# Mutating a minibinder against RNA polymerase sigma-70 region 2 domain-containing protein from Planctomycetia

Target sequence: MRNHDPTDGDLVAAARGGDREAFGLLYDRHARLVRAVALAEGVGLQDVADAVQEAFLRAYRNLHRLHDPERFGAWAVGVVRQVARERRRSRRRDRHRFVGDAAADVGFEPGVAAAVQTAEEVELLMRRLADLPDRERLAVHAFFLEGRDASRTAALLKLSRSGVYALLSRALARLAAGVRDRAEED

Starting binder: MKEEEFEKLKEKLREFIKIAKENGVDTDDDTVVYVLLLVAFGHINNGEDDDDESVEKVIEFFKR

In silico complex, binder last:
């Protein structure tokens, strides 16, 4: 029973041979992580599905260039980071600030996340996720969204269990911090 | 936060995911889950303040 699931390498080999169902399984296996990375890189909610789709299309077209088939997941993450950076440059090349639009009123108190129900508030959340250090963002995704326990999350990040909790604590504090906190620092 | 509080947050998130799913929201959408996580985080930090109403508003937003 130990080998009931094909490896990424098995699926890549089959997909290279024209097996589109094998590539579909690679998509199903990795799409949630790839989507999380796209969001974390600043792709907007209305664009994230297209970015993920573009990333997997590029991966499929360039599958012959993957030197280590067992690393398909890590490679697909790299592809979507490129897609996301291209989209971010196109949309935000002169705008590293969001304060000028309506951001002065977007300062949230602790617990303001309980009121996230407008597109504007969701977009702010996704921007804060994109601004997290990579390890913090990955820790949040692994622990909460993939449902990994602390031990599995620690293994993924090469940290101790207490290291994971410290990382999660910093991540949640950053996500909850409002614009007001930055203004009061002055 | 203590380790225990992170496990409680994950448990609250699972509860909110269940409610959203029962109301027809696509909880396989990670954006939905991130929003629910922050709602759950606000709930844990601010006590039992309006969590049913907050979840309902998130459900309404994502059901369109």
């Amino acid at each position: 029973m130990r080998n009931h699931d094909p490896t990424d390498g098995d699926l890549v080999a089959a997909a290279r041979g024209g097996d589109r169902e094998a590539f579909g399984l690679l998509y199903d296996r990795h799409a949630r992580l790839v989507r999380a990375v796209a969001l974390a890189e600043g792709v907007g909610l209305q664009d994230v599905a297209d970015a993920v789709q573009e990333a997997f299309l590029r991966a499929y077209r360039n599958l012959h260039r993957l030197h280590d088939p067992e690393r398909f997941g890590a490679w697909a993450v790299g592809v979507v980071r490129q897609v996301a950076r291209e989209r971010r440059r196109s949309r935000r090349r002169d705008r590293h600030r969001f304060v000028g639009d309506a951001a002065a009123d977007v300062g949230f108190e602790p617990g303001v996340a309980a009121a996230v129900q407008t597109a504007e508030e969701v977009e702010l959340l996704m921007r804060r996720l994109a601004d997290l250090p990579d390890r913090e963002r990955l820790a949040v995704h692994a622990f909460f969204l993939e449902g990994r326990d602390a031990s599995r999350t620690a293994a993924l990040l090469k940290l101790s269990r207490s290291g994971v909790y410290a990382l999660l604590s910093r991540a949640l504090a950053r996500l909850a911090a409002g614009v007001r906190d930055r203004a009061e620092e002055d | 936060m203590k380790e225990e509080e992170f496990e409680k947050l994950k448990e609250k998130l699972r509860e909110f995911i269940k409610i959203a799913k029962e109301n027809g929201v696509d909880t396989d959408d990670d954006t939905v889950v991130y929003v629910l996580l922050l709602v759950a985080f606000g709930h844990i930090n601010n006590g039992e303040d309006d969590d049913d109403e907050s979840v309902e508003k998130v459900i309404e937003f994502f059901k369109r």

All structures and outcomes here come from computer prediction, and none is measured in an assay.

## Trial 1: M1L and N46D

What happens when the starting binder takes M1L and N46D?

Prediction: Binding is predicted to be much weaker, and the variant has no reliable pose. Binder M1, at the N-terminus, only grazes target S169 and L172, while N46 in helix 2 has no consistent partner. These contacts do not explain the drop. The starting design remains the incumbent, the design to beat.

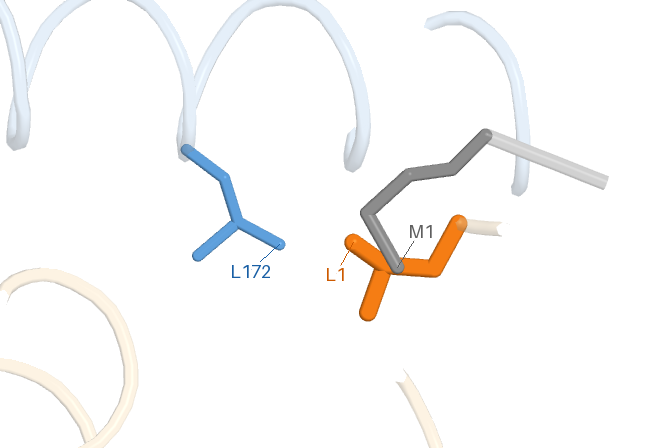
M1L near target L172, with the variant overlaid on the earlier pose (old side chain gray, new one orange, target residues blue). In every panel, a dashed line is a polar contact in that particular model; the text follows the consensus of the predictions, so the two can differ.

## Trial 2: F6L, L37Y, L38M and F41L

How does the binder respond to F6L, L37Y, L38M and F41L?

Prediction: Predicted affinity falls steeply, leaving no dependable pose. In the incumbent, helix 1's F6 nestles among target F143, Y165, L168, S169 and L172. On helix 2, L37 meets target F144, L38 meets L125 and L175, and F41 meets L172 and A176. Removing two rings and adding another may spoil this hydrophobic fit. All are discarded.

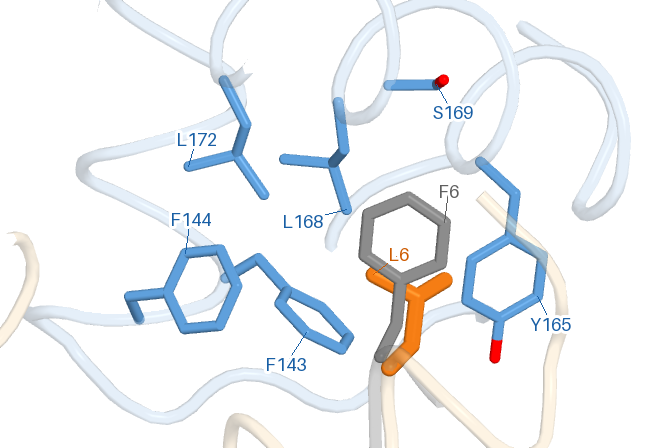
F6L among target F143, Y165, L168 and L172, with the variant overlaid on the earlier pose.

## Trial 3: M1Q, L9F, L37G and F41N

What follows from M1Q, L9F, L37G and F41N?

Prediction: The set is predicted to diminish binding greatly, and no clear pose emerges. Binder L9, in helix 1, lies against target F144 and L172, where a ring could crowd. Glycine at 37 removes a side chain touching target F144, and asparagine at 41 is polar for a nonpolar site. Any of these could contribute, and the incumbent stays.

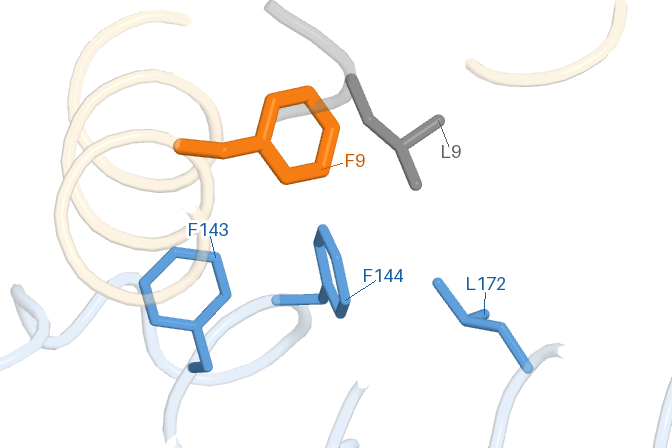
L9F beside target F143, F144 and L172, with the variant overlaid on the earlier pose.

## Trial 4: F41Y and N45L

What do F41Y and N45L do on helix 2?

Prediction: Predicted binding is stronger. Binder Y41 keeps the old ring's contacts with target L172 and A176 and also reaches F108. Binder N45 has no regular partner, but leucine there meets target F108 too. Covering this aromatic residue plausibly outweighs the contact lost between binder V35 and target V122. Both mutations enter the incumbent.

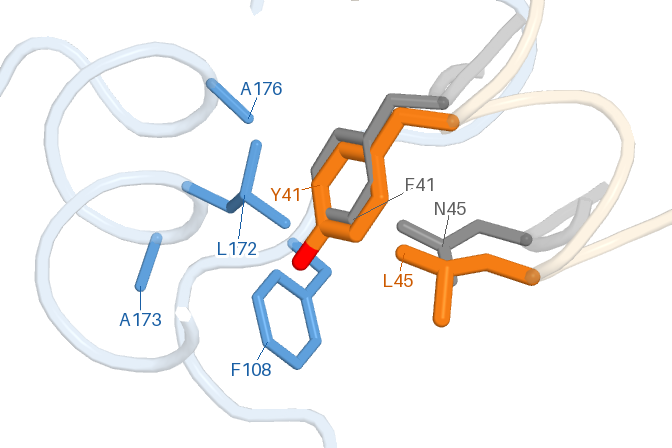
F41Y and N45L with target F108, L172, A173 and A176.

## Trial 5: F6L and L9K

How does helix 1 take F6L with L9K?

Prediction: Predicted affinity drops sharply, and the binder cannot be placed with confidence. Leucine at 6 offers less surface to the pocket around target F143 and Y165. Lysine at 9 brings a charge to where leucine touches target F144. Either could be costly, and neither is kept.

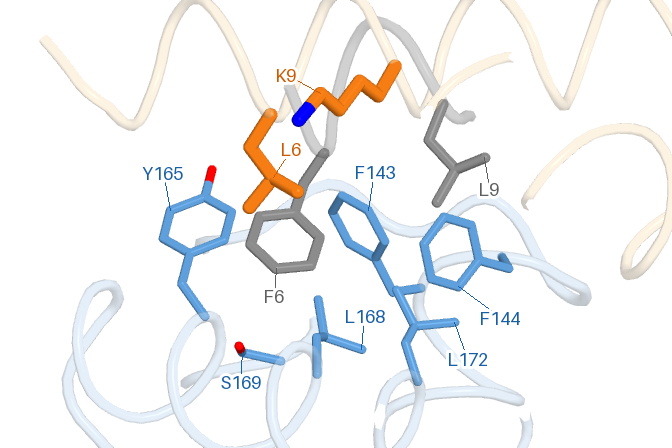
F6L and L9K near target F143, F144, Y165 and L172, with the variant overlaid on the earlier pose.

## Trial 6: L9I and T31I

What comes of L9I and T31I?

Prediction: The pair is predicted to boost binding. The partners are unchanged: binder position 9 rests on target F144, and position 31, in helix 2, on target M126. Replacing threonine's hydroxyl with hydrocarbon may suit that methionine, though the two effects cannot be separated. Both isoleucines are carried forward.

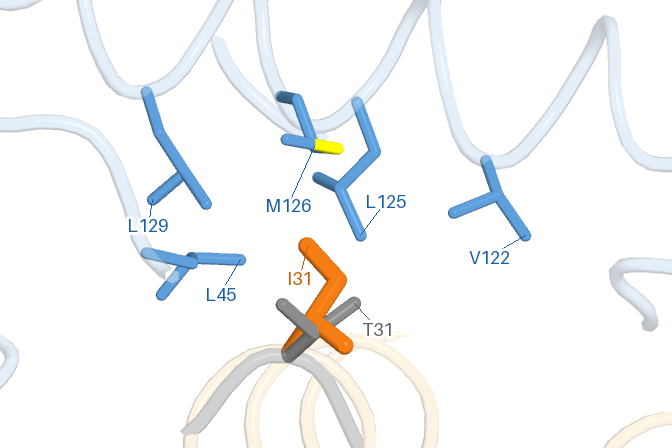
T31I near target V122, L125, M126 and L129, with the old binder overlaid on the new pose.

## Trial 7: K10H and Y34G

How does the incumbent fare with K10H and Y34G?

Prediction: Predicted binding is far weaker, with no trustworthy pose. Binder K10, in helix 1, lies along target F143 and F144 and hydrogen-bonds to the backbone of R148, a reach histidine may lack. Binder Y34 covers target L129, V140 and L145. Glycine would leave them bare and could destabilize helix 2. The pair is dropped.

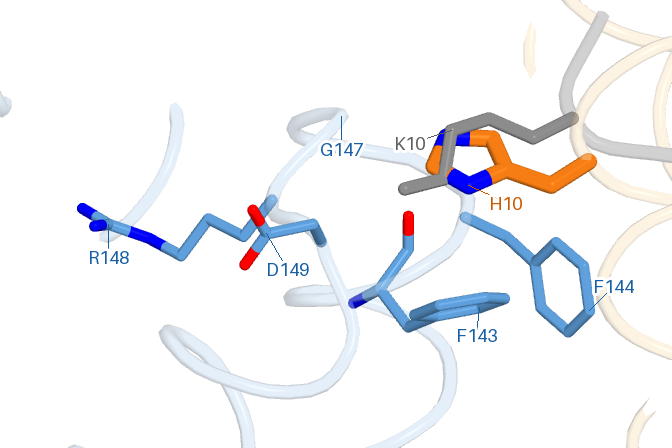
K10H with target F143, F144, G147, R148 and D149.

## Trial 8: D29N, L38M, E56Q and K57E

What is the effect of D29N, L38M, E56Q and K57E?

Prediction: Predicted affinity rises. Binder M38 touches target L125, L175 and A176, just as leucine does. In helix 3, K57 merely brushes target Q117, whereas E57 sits against A114. Positions 29, in a loop, and 56 have no lasting target contact before or after.

The pose shifts, bringing binder F61 onto target A40. A better seating of helix 3 may explain the gain, but no single mutation can be credited. All four join the incumbent, so L38M alone seems an unlikely cause of trial 2's loss.

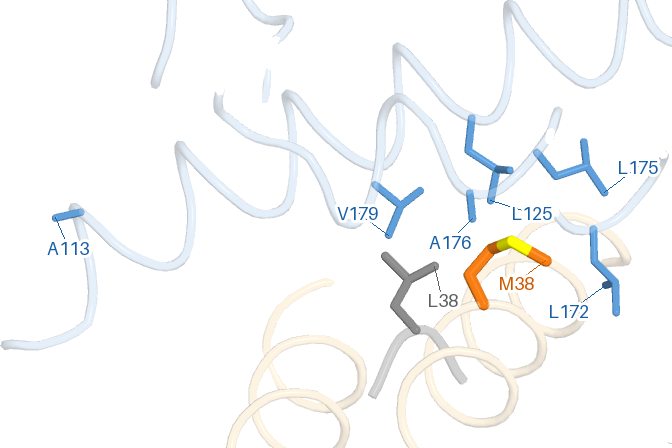
L38M with target L125, L172, L175 and A176.

## Trial 9: F6S and V33L

Where do F6S and V33L lead?

Prediction: They are predicted to diminish binding severely, and the pose becomes uncertain. A small, polar serine at 6 would leave the pocket by target F143, Y165 and L168 mostly empty. Binder V33, in helix 2, touches target L145, and the larger leucine may also fit poorly. The incumbent stands.

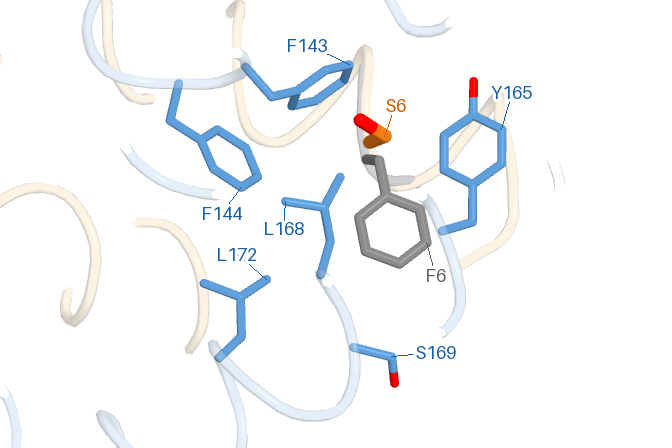
F6S among target F143, Y165, L168 and L172, with the variant overlaid on the earlier pose.

## Trial 10: F6L and Y34G

What if F6L is paired with Y34G?

Prediction: Predicted affinity plunges, and no convincing pose is found. The binder gives up the ring beside target F143 and Y165 and the ring over target L129, V140 and L145. Losing so much nonpolar surface is a likely cause, though each site's share is unknown. Neither mutation is retained.

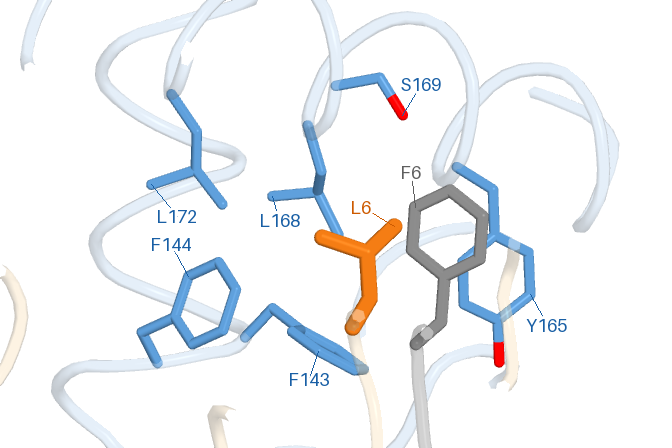
F6L with target F143, F144, Y165, L168, S169 and L172.

## Trial 11: Y34Q and F61L

How do Y34Q and F61L affect the design?

Prediction: Much weaker binding is predicted, without a settled pose. Glutamine suits a helix better than glycine but is polar for the patch around target V140. Binder F61 spans target L39, A40, T118, A119 and V122, which leucine may cover less fully. The incumbent is unchanged.

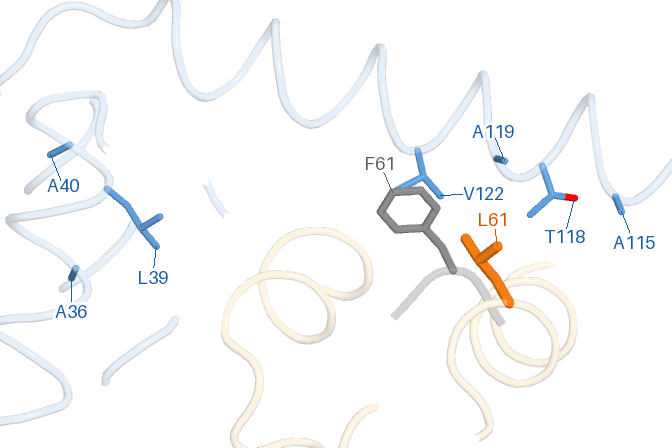
F61L with target L39, A40, T118, A119 and V122.

## Trial 12: F6D, E7Q, I31A and F61M

What results from F6D, E7Q, I31A and F61M?

Prediction: Predicted affinity falls a long way, and no firm pose remains. Aspartate at 6 would put a charge into a largely hydrophobic pocket, while binder E7 only skims target F143 and Y165. Alanine at 31 offers target M126 less surface, and methionine at 61 lacks the flat ring that meets target A119 and V122. These possible costs cannot be told apart, and the set is discarded.

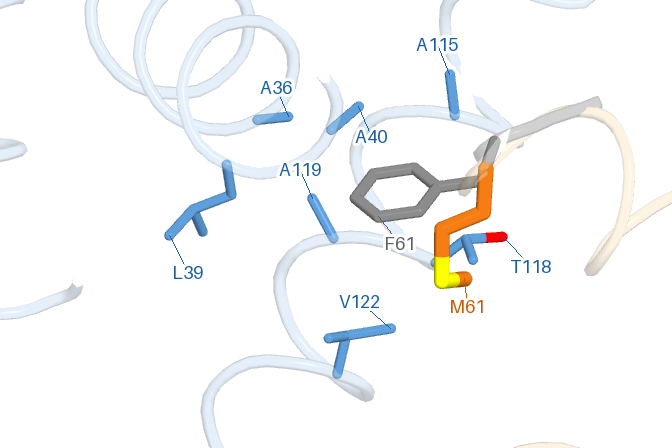
F61M with target L39, A40, T118, A119 and V122, with the variant overlaid on the earlier pose.

## Trial 13: L13F and E48K

What do L13F and E48K bring?

Prediction: Predicted binding is about the same. In helix 1, F13 keeps leucine's contact with target F144 and adds L145, which binder D30 stops touching. Binder K10 gains a hydrogen bond to the backbone of target F143. Loop position 48 engages the target with neither charge. Gains and losses may cancel, and the incumbent holds.

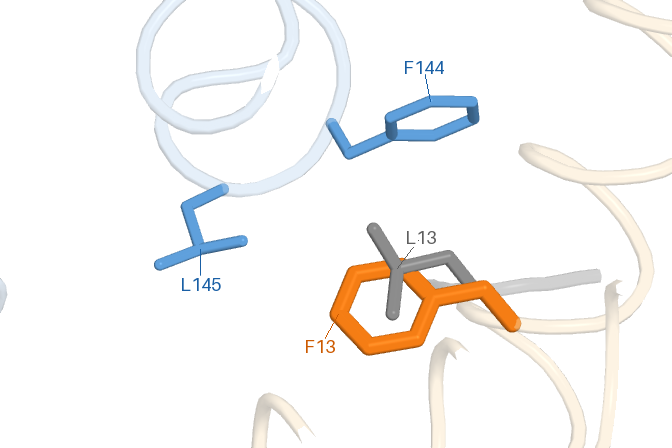
L13F with target F144 and L145.

## Trial 14: D30E and F62M

How does the binder do with D30E and F62M?

Prediction: Predicted binding is weaker. In helix 2, E30 touches target L145 as aspartate does. In helix 3, F62 rests on target V122, but M62 only grazes target R32. The pose moves, and binder F61 loses target A40. Looser packing of helix 3 is a plausible cause. Neither mutation is adopted.

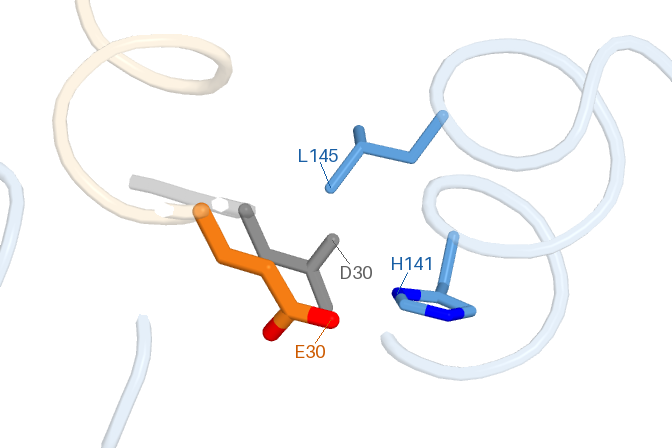
D30E with target H141 and L145.

## Trial 15: D30L and F62M

What happens when F62M comes with D30L?

Prediction: Predicted affinity falls heavily. Binder L30 makes only glancing contact with target R35 and L145, and M62 has no stable partner. As the pose shifts, binder M38 loses target A176 and F61 loses A40. Only position 30 differs from trial 14, so alongside M62, leucine does worse there than glutamate. An acid may better suit the nearby target arginines. The incumbent stays.

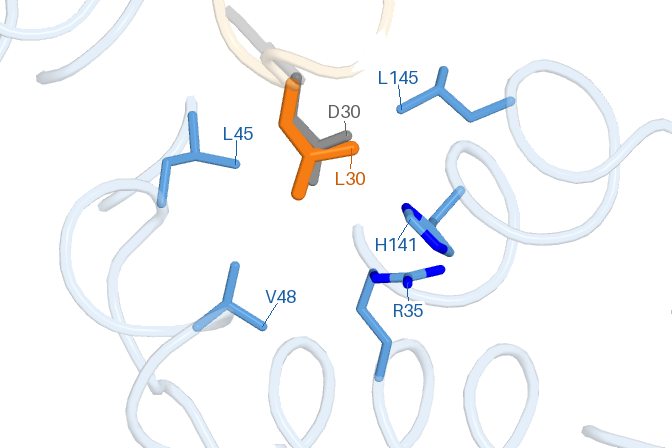
D30L near target R35, H141 and L145, with the old binder overlaid on the new pose.

## The resulting design

The best design is the incumbent from trial 8, carrying L9I, D29N, T31I, L38M, F41Y, N45L, E56Q and K57E. Its predicted binding is far stronger than the starting binder's, and its interface is modelled with confidence.

Final sequence: MKEEEFEKIKEKLREFIKIAKENGVDTDNDIVVYVLLMVAYGHILNGEDDDDESVQEVIEFFKR

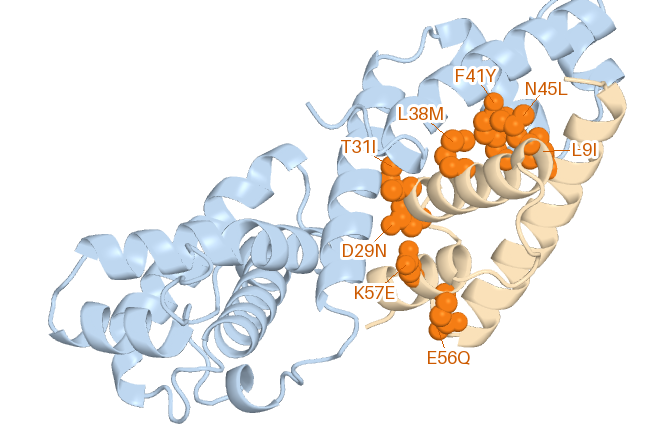
The whole final complex, with the target pale blue, the binder pale orange and side chains that differ from the start as orange spheres.

## What this target wants

The predictions favor a broad hydrophobic face with aromatic anchors. These are binder F6 in the pocket around target F143 and Y165, Y34 over target L129, V140 and L145, and F61 and F62 near target V122. Every variant replacing one of them has weaker predicted binding, though always with other mutations present.

Around them, the predictions favor aliphatic side chains: binder I9 and L37 on target F144, I31 on M126, V33 on L145, V35 on V122 and L125, and M38 on L125, L175 and A176. Position 13 appears to accept leucine or phenylalanine. Binder Y41 supplies a ring for target L172 and A176. It arrives with L45 at binder position 45, but their contacts with target F108 are absent from the final model.

At the edges, the favored design keeps binder E3 in a salt bridge with target R161, K10 hydrogen-bonded to the backbone of target R148, and an acid at position 30. The predictions argue against shrinking the anchors, placing glycine in helix 2, or putting charged and polar side chains into the hydrophobic face.